The target is the laccase domain-containing protein of Helicobacter bilis.

Target sequence: MSMVADCNPILVYAKSQNVFAVLHAGRLGVCSKILTHALMLFMRDYGVKTQDICIFIGASIRKCCYKIDKNLALKLIQEFGEKYVICENNSYKFDMIGLLCDEIESFDISLSQVEIYPNCSCCDESYFSYRKENVTGRFGLFANLCD

Starting minibinder: DSEIIVIVYEDYFIAIAKNLPEPLQVVFKDGKFVYLYNGKEISKEEFLEIIKKEGKLIYEDDEAKVYQYKAN

Backbone model:
């Protein structure tokens, strides 16, 4: 499988400060902790408190489908540990969502503050999908552009 | 005042918005980002090009470039 960058669209939102961040985090961005960069900017530059943060992770390739080669798997294991690399039938898969969730919790942000869009190609339908409408209505930047 | 700060790294970017900037808008719906310019859908790449053309480069080092886009 070629090393095509697969993107996790991530929205970080703090309504109390009217600040949001738009992230496109593929494997390289996830592994380089783009989300940590955004969270640090929120707290340092905008005075955002962790309990005021909402995080929304959009549609992306998930661990059931995201194959990686053995060399990459070994590098990820060495850097992040075995938790995020799934070995099945002589193939390796990478759990980017798991890494992102653990990263979020390291900031003392509860996963109850996180909504993850189910991916129809990779994930079972889940309760996460029914929260999407509330997210759309909360960001003062969004005009209703669907005439 | 409304503004967008875009931090461009080699392999990704972070866009932080405070208050409601115009004419650029970003909508997060059904798990996807939709970028708009004057109400018309544009690509992520077009969004970045508008930021680079119409924004102000306010910081640069060997890791990142930071652009500021302010509404009038």

Every structure and binding outcome here comes from computation, and none has been measured.

If the binder edit Phe13→Val is made, does binding suffer?

Result: Yes, predicted binding suffers. Phe13, on the binder's second strand, rests against target His24, and with valine no reliable complex emerges. Valine may be too short to replace the ring. The starting design remains the template, the best design so far and the base for each edit.

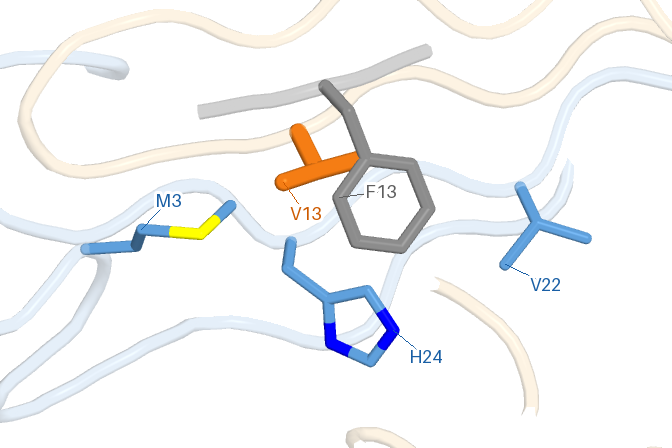
Phe13→Val, with the old side chain gray, the new one orange, and target Met3, Val22 and His24 blue. Dashes in these pictures mark polar contacts in a single prediction; the discussion ignores those that don't recur across predictions.

Should Ile16→Val be considered a downgrade from the template?

Result: No, it is predicted to be a lateral move, and Ile16 stays. The shorter second-strand side chain keeps target Ala21 and Tyr46 but gives up Leu41, a contact that seems dispensable here.

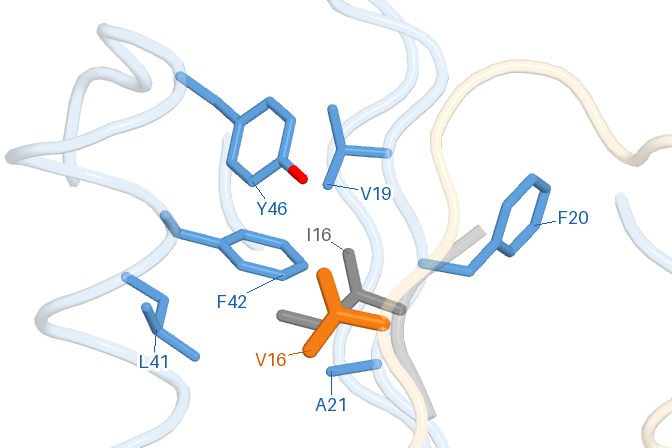
Ile16→Val beside target Ala21, Leu41 and Tyr46.

After Phe33→Met + Tyr35→Ala, does binding go down?

Result: Yes, predicted binding goes down. On the template's fourth strand, Phe33 covers target Pro9, Ile10, Leu11, Val22 and His24, while Tyr35 hydrogen-bonds to that histidine. Without both rings the binder has no dependable placement, though neither edit can be blamed alone.

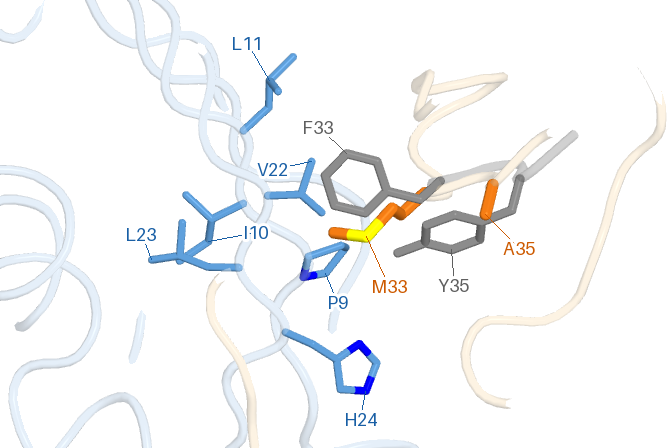
Phe33→Met + Tyr35→Ala near target Pro9, Val22 and His24.

How does Tyr12→Met stack up against the template?

Result: Roughly level in predicted binding, so Tyr12 stays. In this binder loop, methionine keeps target Gly29 and Ile34 and reaches Leu28, which binder Asp11 releases. The ring appears unnecessary.

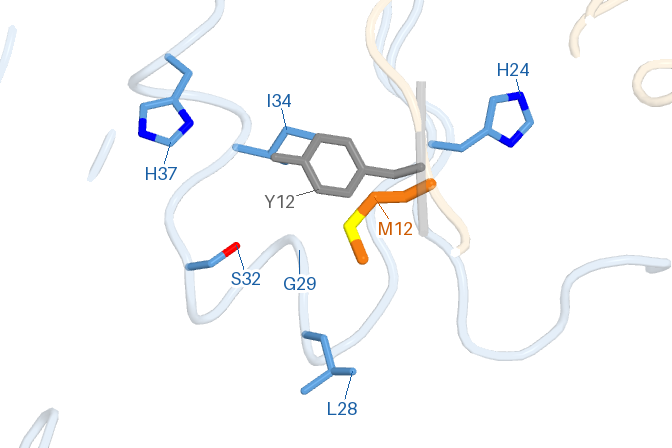
Tyr12→Met with target Leu28, Gly29 and Ile34.

Would Phe33→Tyr hurt binding?

Result: Yes, modelled binding weakens. The design no longer docks convincingly. Tyrosine adds only a hydroxyl, which is probably costly to bury against the nonpolar patch around target Pro9, Leu11 and Val22.

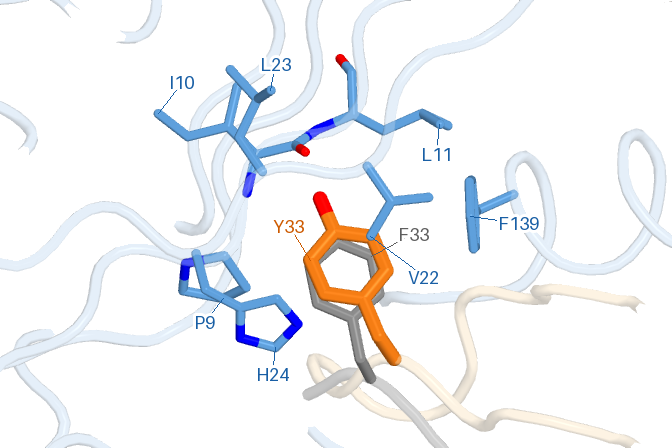
Phe33→Tyr facing target Pro9, Leu11 and Val22.

Is Val26→Ile a downgrade?

Result: No, it is a large predicted upgrade and becomes the template. Both side chains meet target Val22 from the third strand, but the binder shifts and its Asn19 loses its hydrogen bonds to target Asn18. The extra carbon may allow a snugger fit, although the contacts alone do not explain the gain.

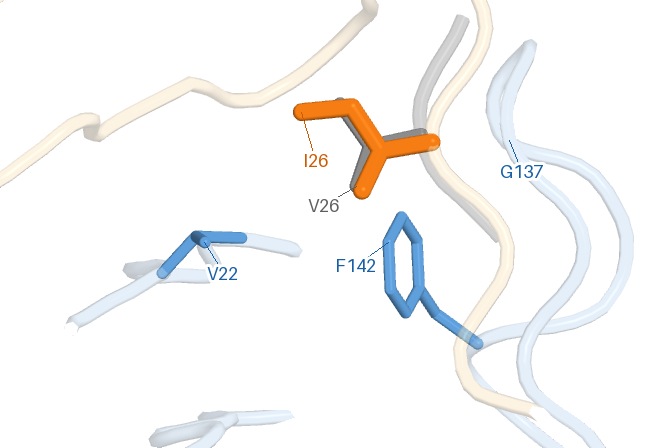
Val26→Ile near target Val22 and Phe142.

Does binding drop after Ile16→Leu?

Result: Yes, predicted binding drops sharply. Leucine retains target Ala21 and Tyr46 and trades Leu41 for Val19 and Phe142. Since valine is tolerated, this position may prefer a side chain branched next to the backbone, a shape that suits strands.

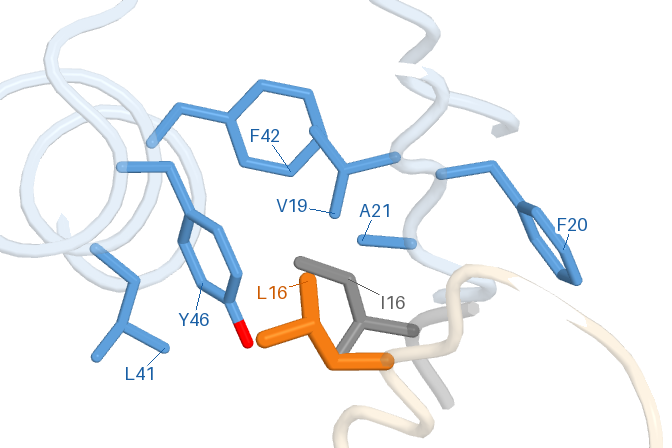
Ile16→Leu among target Val19, Leu41, Phe42 and Tyr46.

How does Lys18→Tyr + Leu48→Ile compare with the template?

Result: Far behind it in predicted binding. Tyrosine touches target Val19 and Tyr46 as the loop lysine does, and binder position 48, in the helix, has no steady target partner either way. The binder shifts and its Asn19 regains a hydrogen bond to target Asn18. These contacts leave the cause unclear.

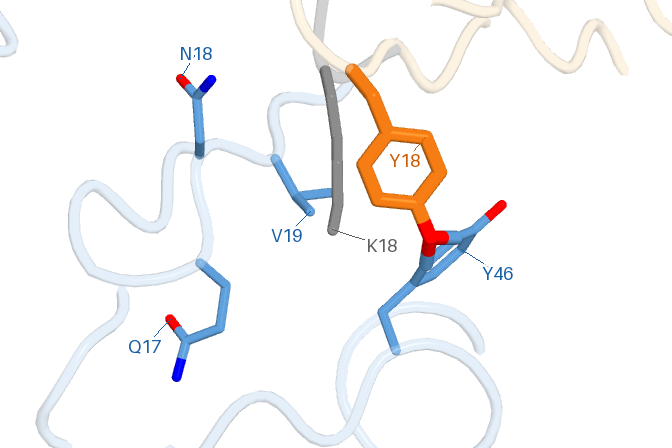
Lys18→Tyr beside target Val19 and Tyr46.

If Phe28→Lys is made, does binding suffer?

Result: Yes, predicted binding suffers badly. The third-strand ring lies against target Leu11, Phe56 and Gly58, whereas the lysine design finds no trustworthy bound arrangement. A charge is probably unwelcome on this oily surface.

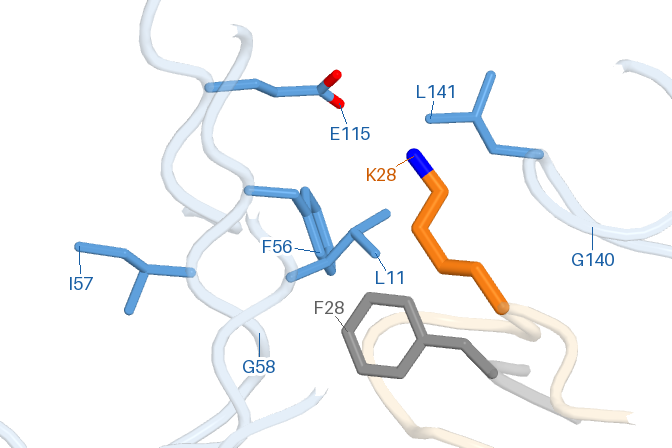
Phe28→Lys facing target Leu11, Phe56 and Gly58.

Should Lys44→Ala count as a downgrade?

Result: No, it is a predicted upgrade and joins the template. Lysine reaches from the binder's helix to target His24, which alanine only grazes, and binder Tyr12 now picks up target Leu28. Trimming a long, charged side chain may ease crowding around the histidine.

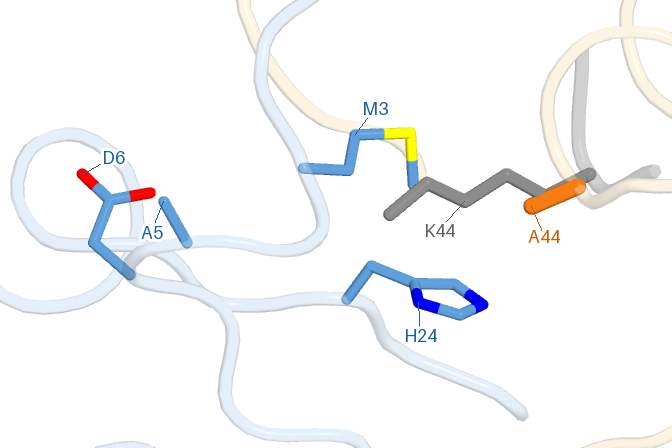
Lys44→Ala near target Met3 and His24.

After Ile26→Arg, does binding go down?

Result: Yes, computed binding falls steeply. Isoleucine sits against target Val22, and arginine leaves no credible complex. Its bulk and charge likely suit this nonpolar spot much less than valine or isoleucine does.

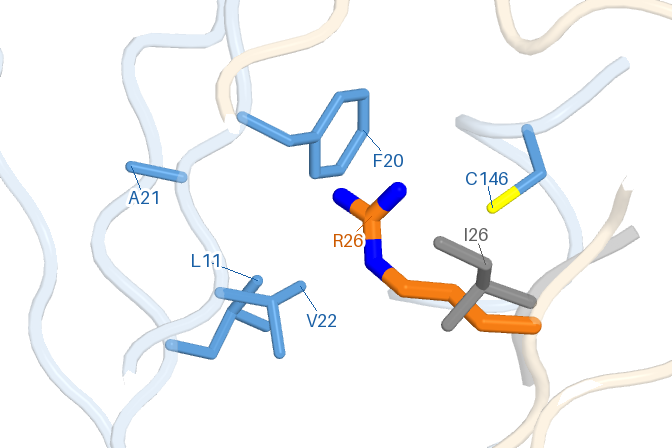
Ile26→Arg with target Leu11, Phe20 and Val22.

Where does Gly31→Val stand against the template?

Result: Far behind in modelled binding. Valine gains contact with target Phe56 and Tyr117, but the loop's backbone hydrogen bond to target Ala59 disappears, and binder Phe28 leaves target Gly58. Glycine probably permits a close approach that valine obstructs.

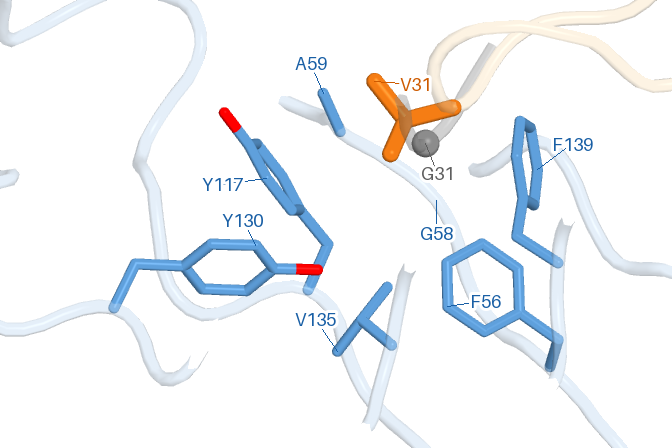
Gly31→Val near target Phe56, Ala59 and Tyr117.

Would binding suffer with Val27→Phe + Phe33→Ile?

Result: No, predicted binding improves, and both edits enter the template. On the third strand, Val27 merely brushes target Cys146, while phenylalanine settles against Phe142. Binder Ile33 keeps target Pro9, Val22 and His24 but releases Ile10 and Leu11, and binder Phe28 takes up Ile10. The new ring, the redistributed packing or both could be responsible.

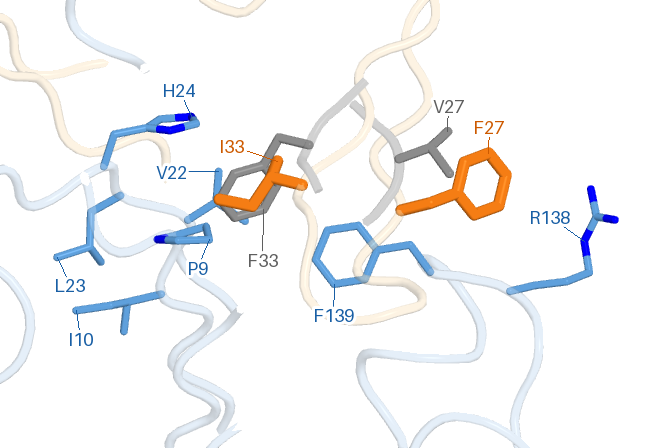
Val27→Phe + Phe33→Ile with target Pro9, Val22 and His24.

Is Lys18→Asn a step down from the template?

Result: Yes, it is a predicted downgrade. The binder's lysine lies along target Asn18, Val19 and Tyr46, while its replacement hydrogen-bonds to the backbone of target Asn18. That bond apparently does not repay the lost packing.

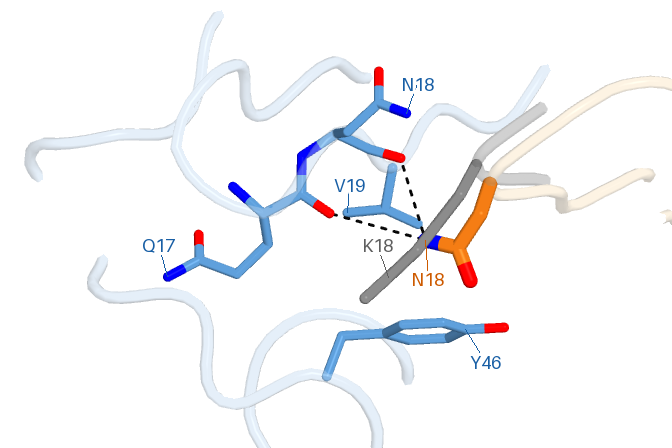
Lys18→Asn beside target Asn18, Val19 and Tyr46.

Does binding fall after Asp11→Glu?

Result: No, predicted binding stays level, and the template keeps Asp11. Either acidic loop residue touches target Leu28, so the added length seems to offer little.

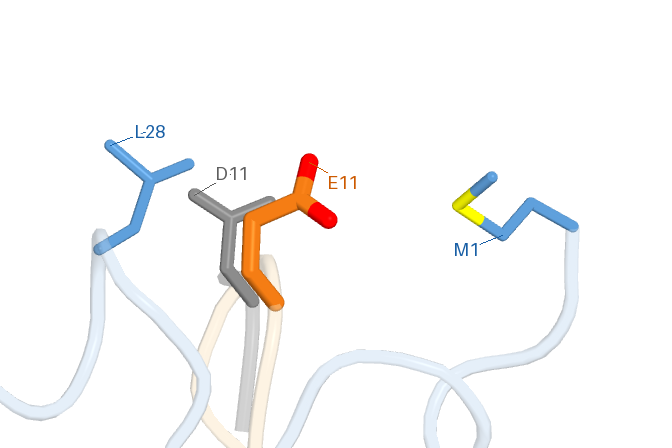
Asp11→Glu near target Met1 and Leu28.

How does Leu48→Trp stack up against the template?

Result: Far behind it in computed binding. Leucine now touches target Met3, whereas tryptophan finds no lasting target partner. Contacts also rearrange elsewhere, with binder Lys18 leaving target Asn18 and Tyr46. The large ring may disturb how the helix sits within the binder.

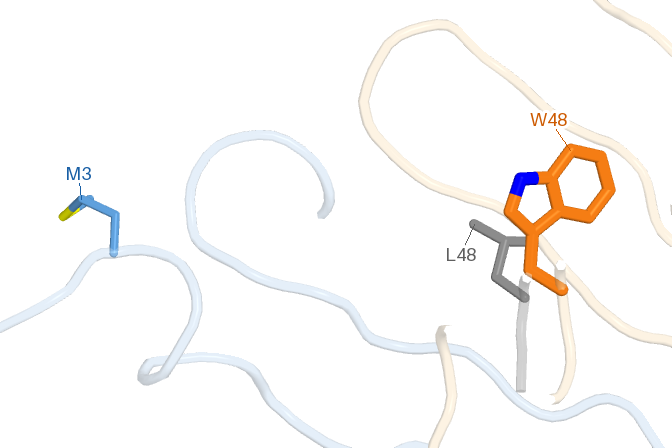
Leu48→Trp with target Met3.

If Phe28→Val is made, does binding suffer?

Result: Yes, the predicted loss is large. In this template the ring spans target Ile10, Leu11, Phe56 and Phe142, and valine retains only Phe56. Together with the lysine design, this suggests that the site needs size as well as nonpolar character.

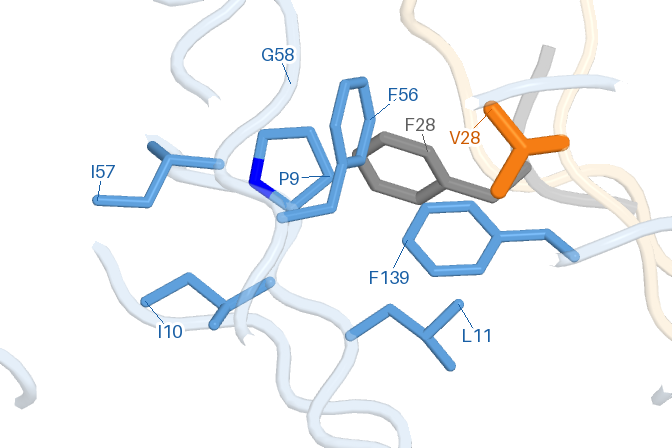
Phe28→Val facing target Ile10, Leu11 and Phe56.

Should Lys18→Asn + Asp30→Leu be considered a downgrade?

Result: Yes, it is predicted to be one. The asparagine again swaps packing for hydrogen bonding, here to the backbone of target Gln17 and Asn18. In another binder loop, Asp30 hardly reaches target Tyr117, while leucine meets Lys132 and Glu133 and makes a backbone hydrogen bond to Thr136. Lys18→Asn is a setback alone, and these additions do not rescue it.

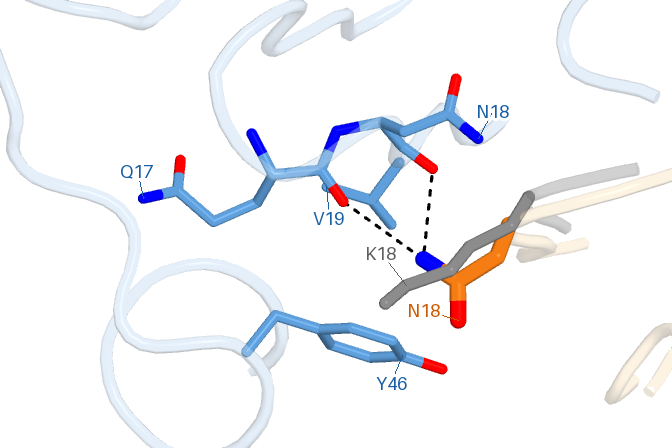
Lys18→Asn near target Gln17, Asn18 and Tyr46.

After Ala15→Leu, does binding go down?

Result: Yes, predicted binding goes far down. This second-strand residue keeps its backbone hydrogen bond to target Val22 and adds packing there. However, binder Tyr9, Asp11 and Tyr12 lose target His37, Leu28 and Ser32 respectively. Despite some new contacts elsewhere, the added bulk may push that loop out of place.

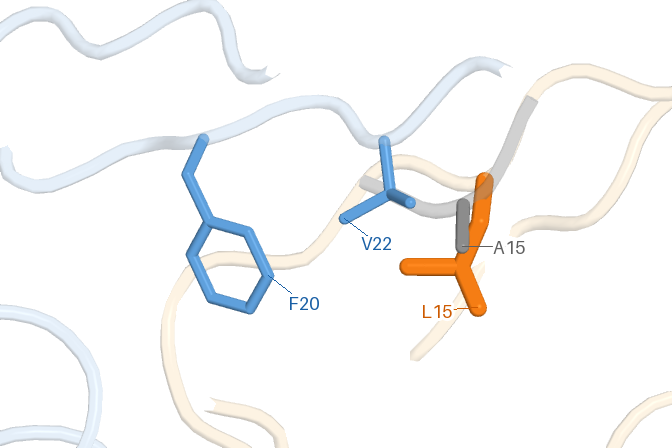
Ala15→Leu beside target Phe20 and Val22.

The best design overall carries Val26→Ile + Val27→Phe + Phe33→Ile + Lys44→Ala. Its interface is confidently modelled, and it is predicted to bind far better than the start.

Final sequence: DSEIIVIVYEDYFIAIAKNLPEPLQIFFKDGKIVYLYNGKEISAEEFLEIIKKEGKLIYEDDEAKVYQYKAN

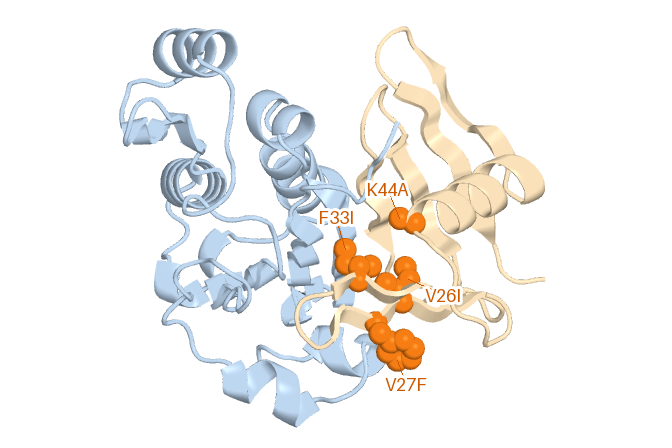
The final complex, with the target pale blue, the binder pale orange and the side chains that differ from the start as orange spheres.

What does this target want from a binder?

The predictions favor a strand paired with the target's own, through backbone hydrogen bonds from binder Ala15 and Ala17 to target Val22 and Phe20. Along that binder strand, they favor a ring at 13 against target His24, a small residue at 15, and isoleucine or valine at 16, followed by lysine at 18.

They also favor closely fitted nonpolar side chains on the binder's other strands: isoleucine at 26 against target Val22, phenylalanine at 28 over target Leu11 and Phe56, and Phe27 together with Ile33. Binder Gly31 preserves the backbone bond to target Ala59. Near target His24, binder Tyr35 supplies a hydrogen bond, and alanine is preferred to lysine at 44.

The changes to avoid in the binder, by these predictions, are positive charge at 26 or 28, a small residue at 28, tyrosine at 33, leucine at 16, and extra bulk at 15, 31 or 48, even when it creates new contacts.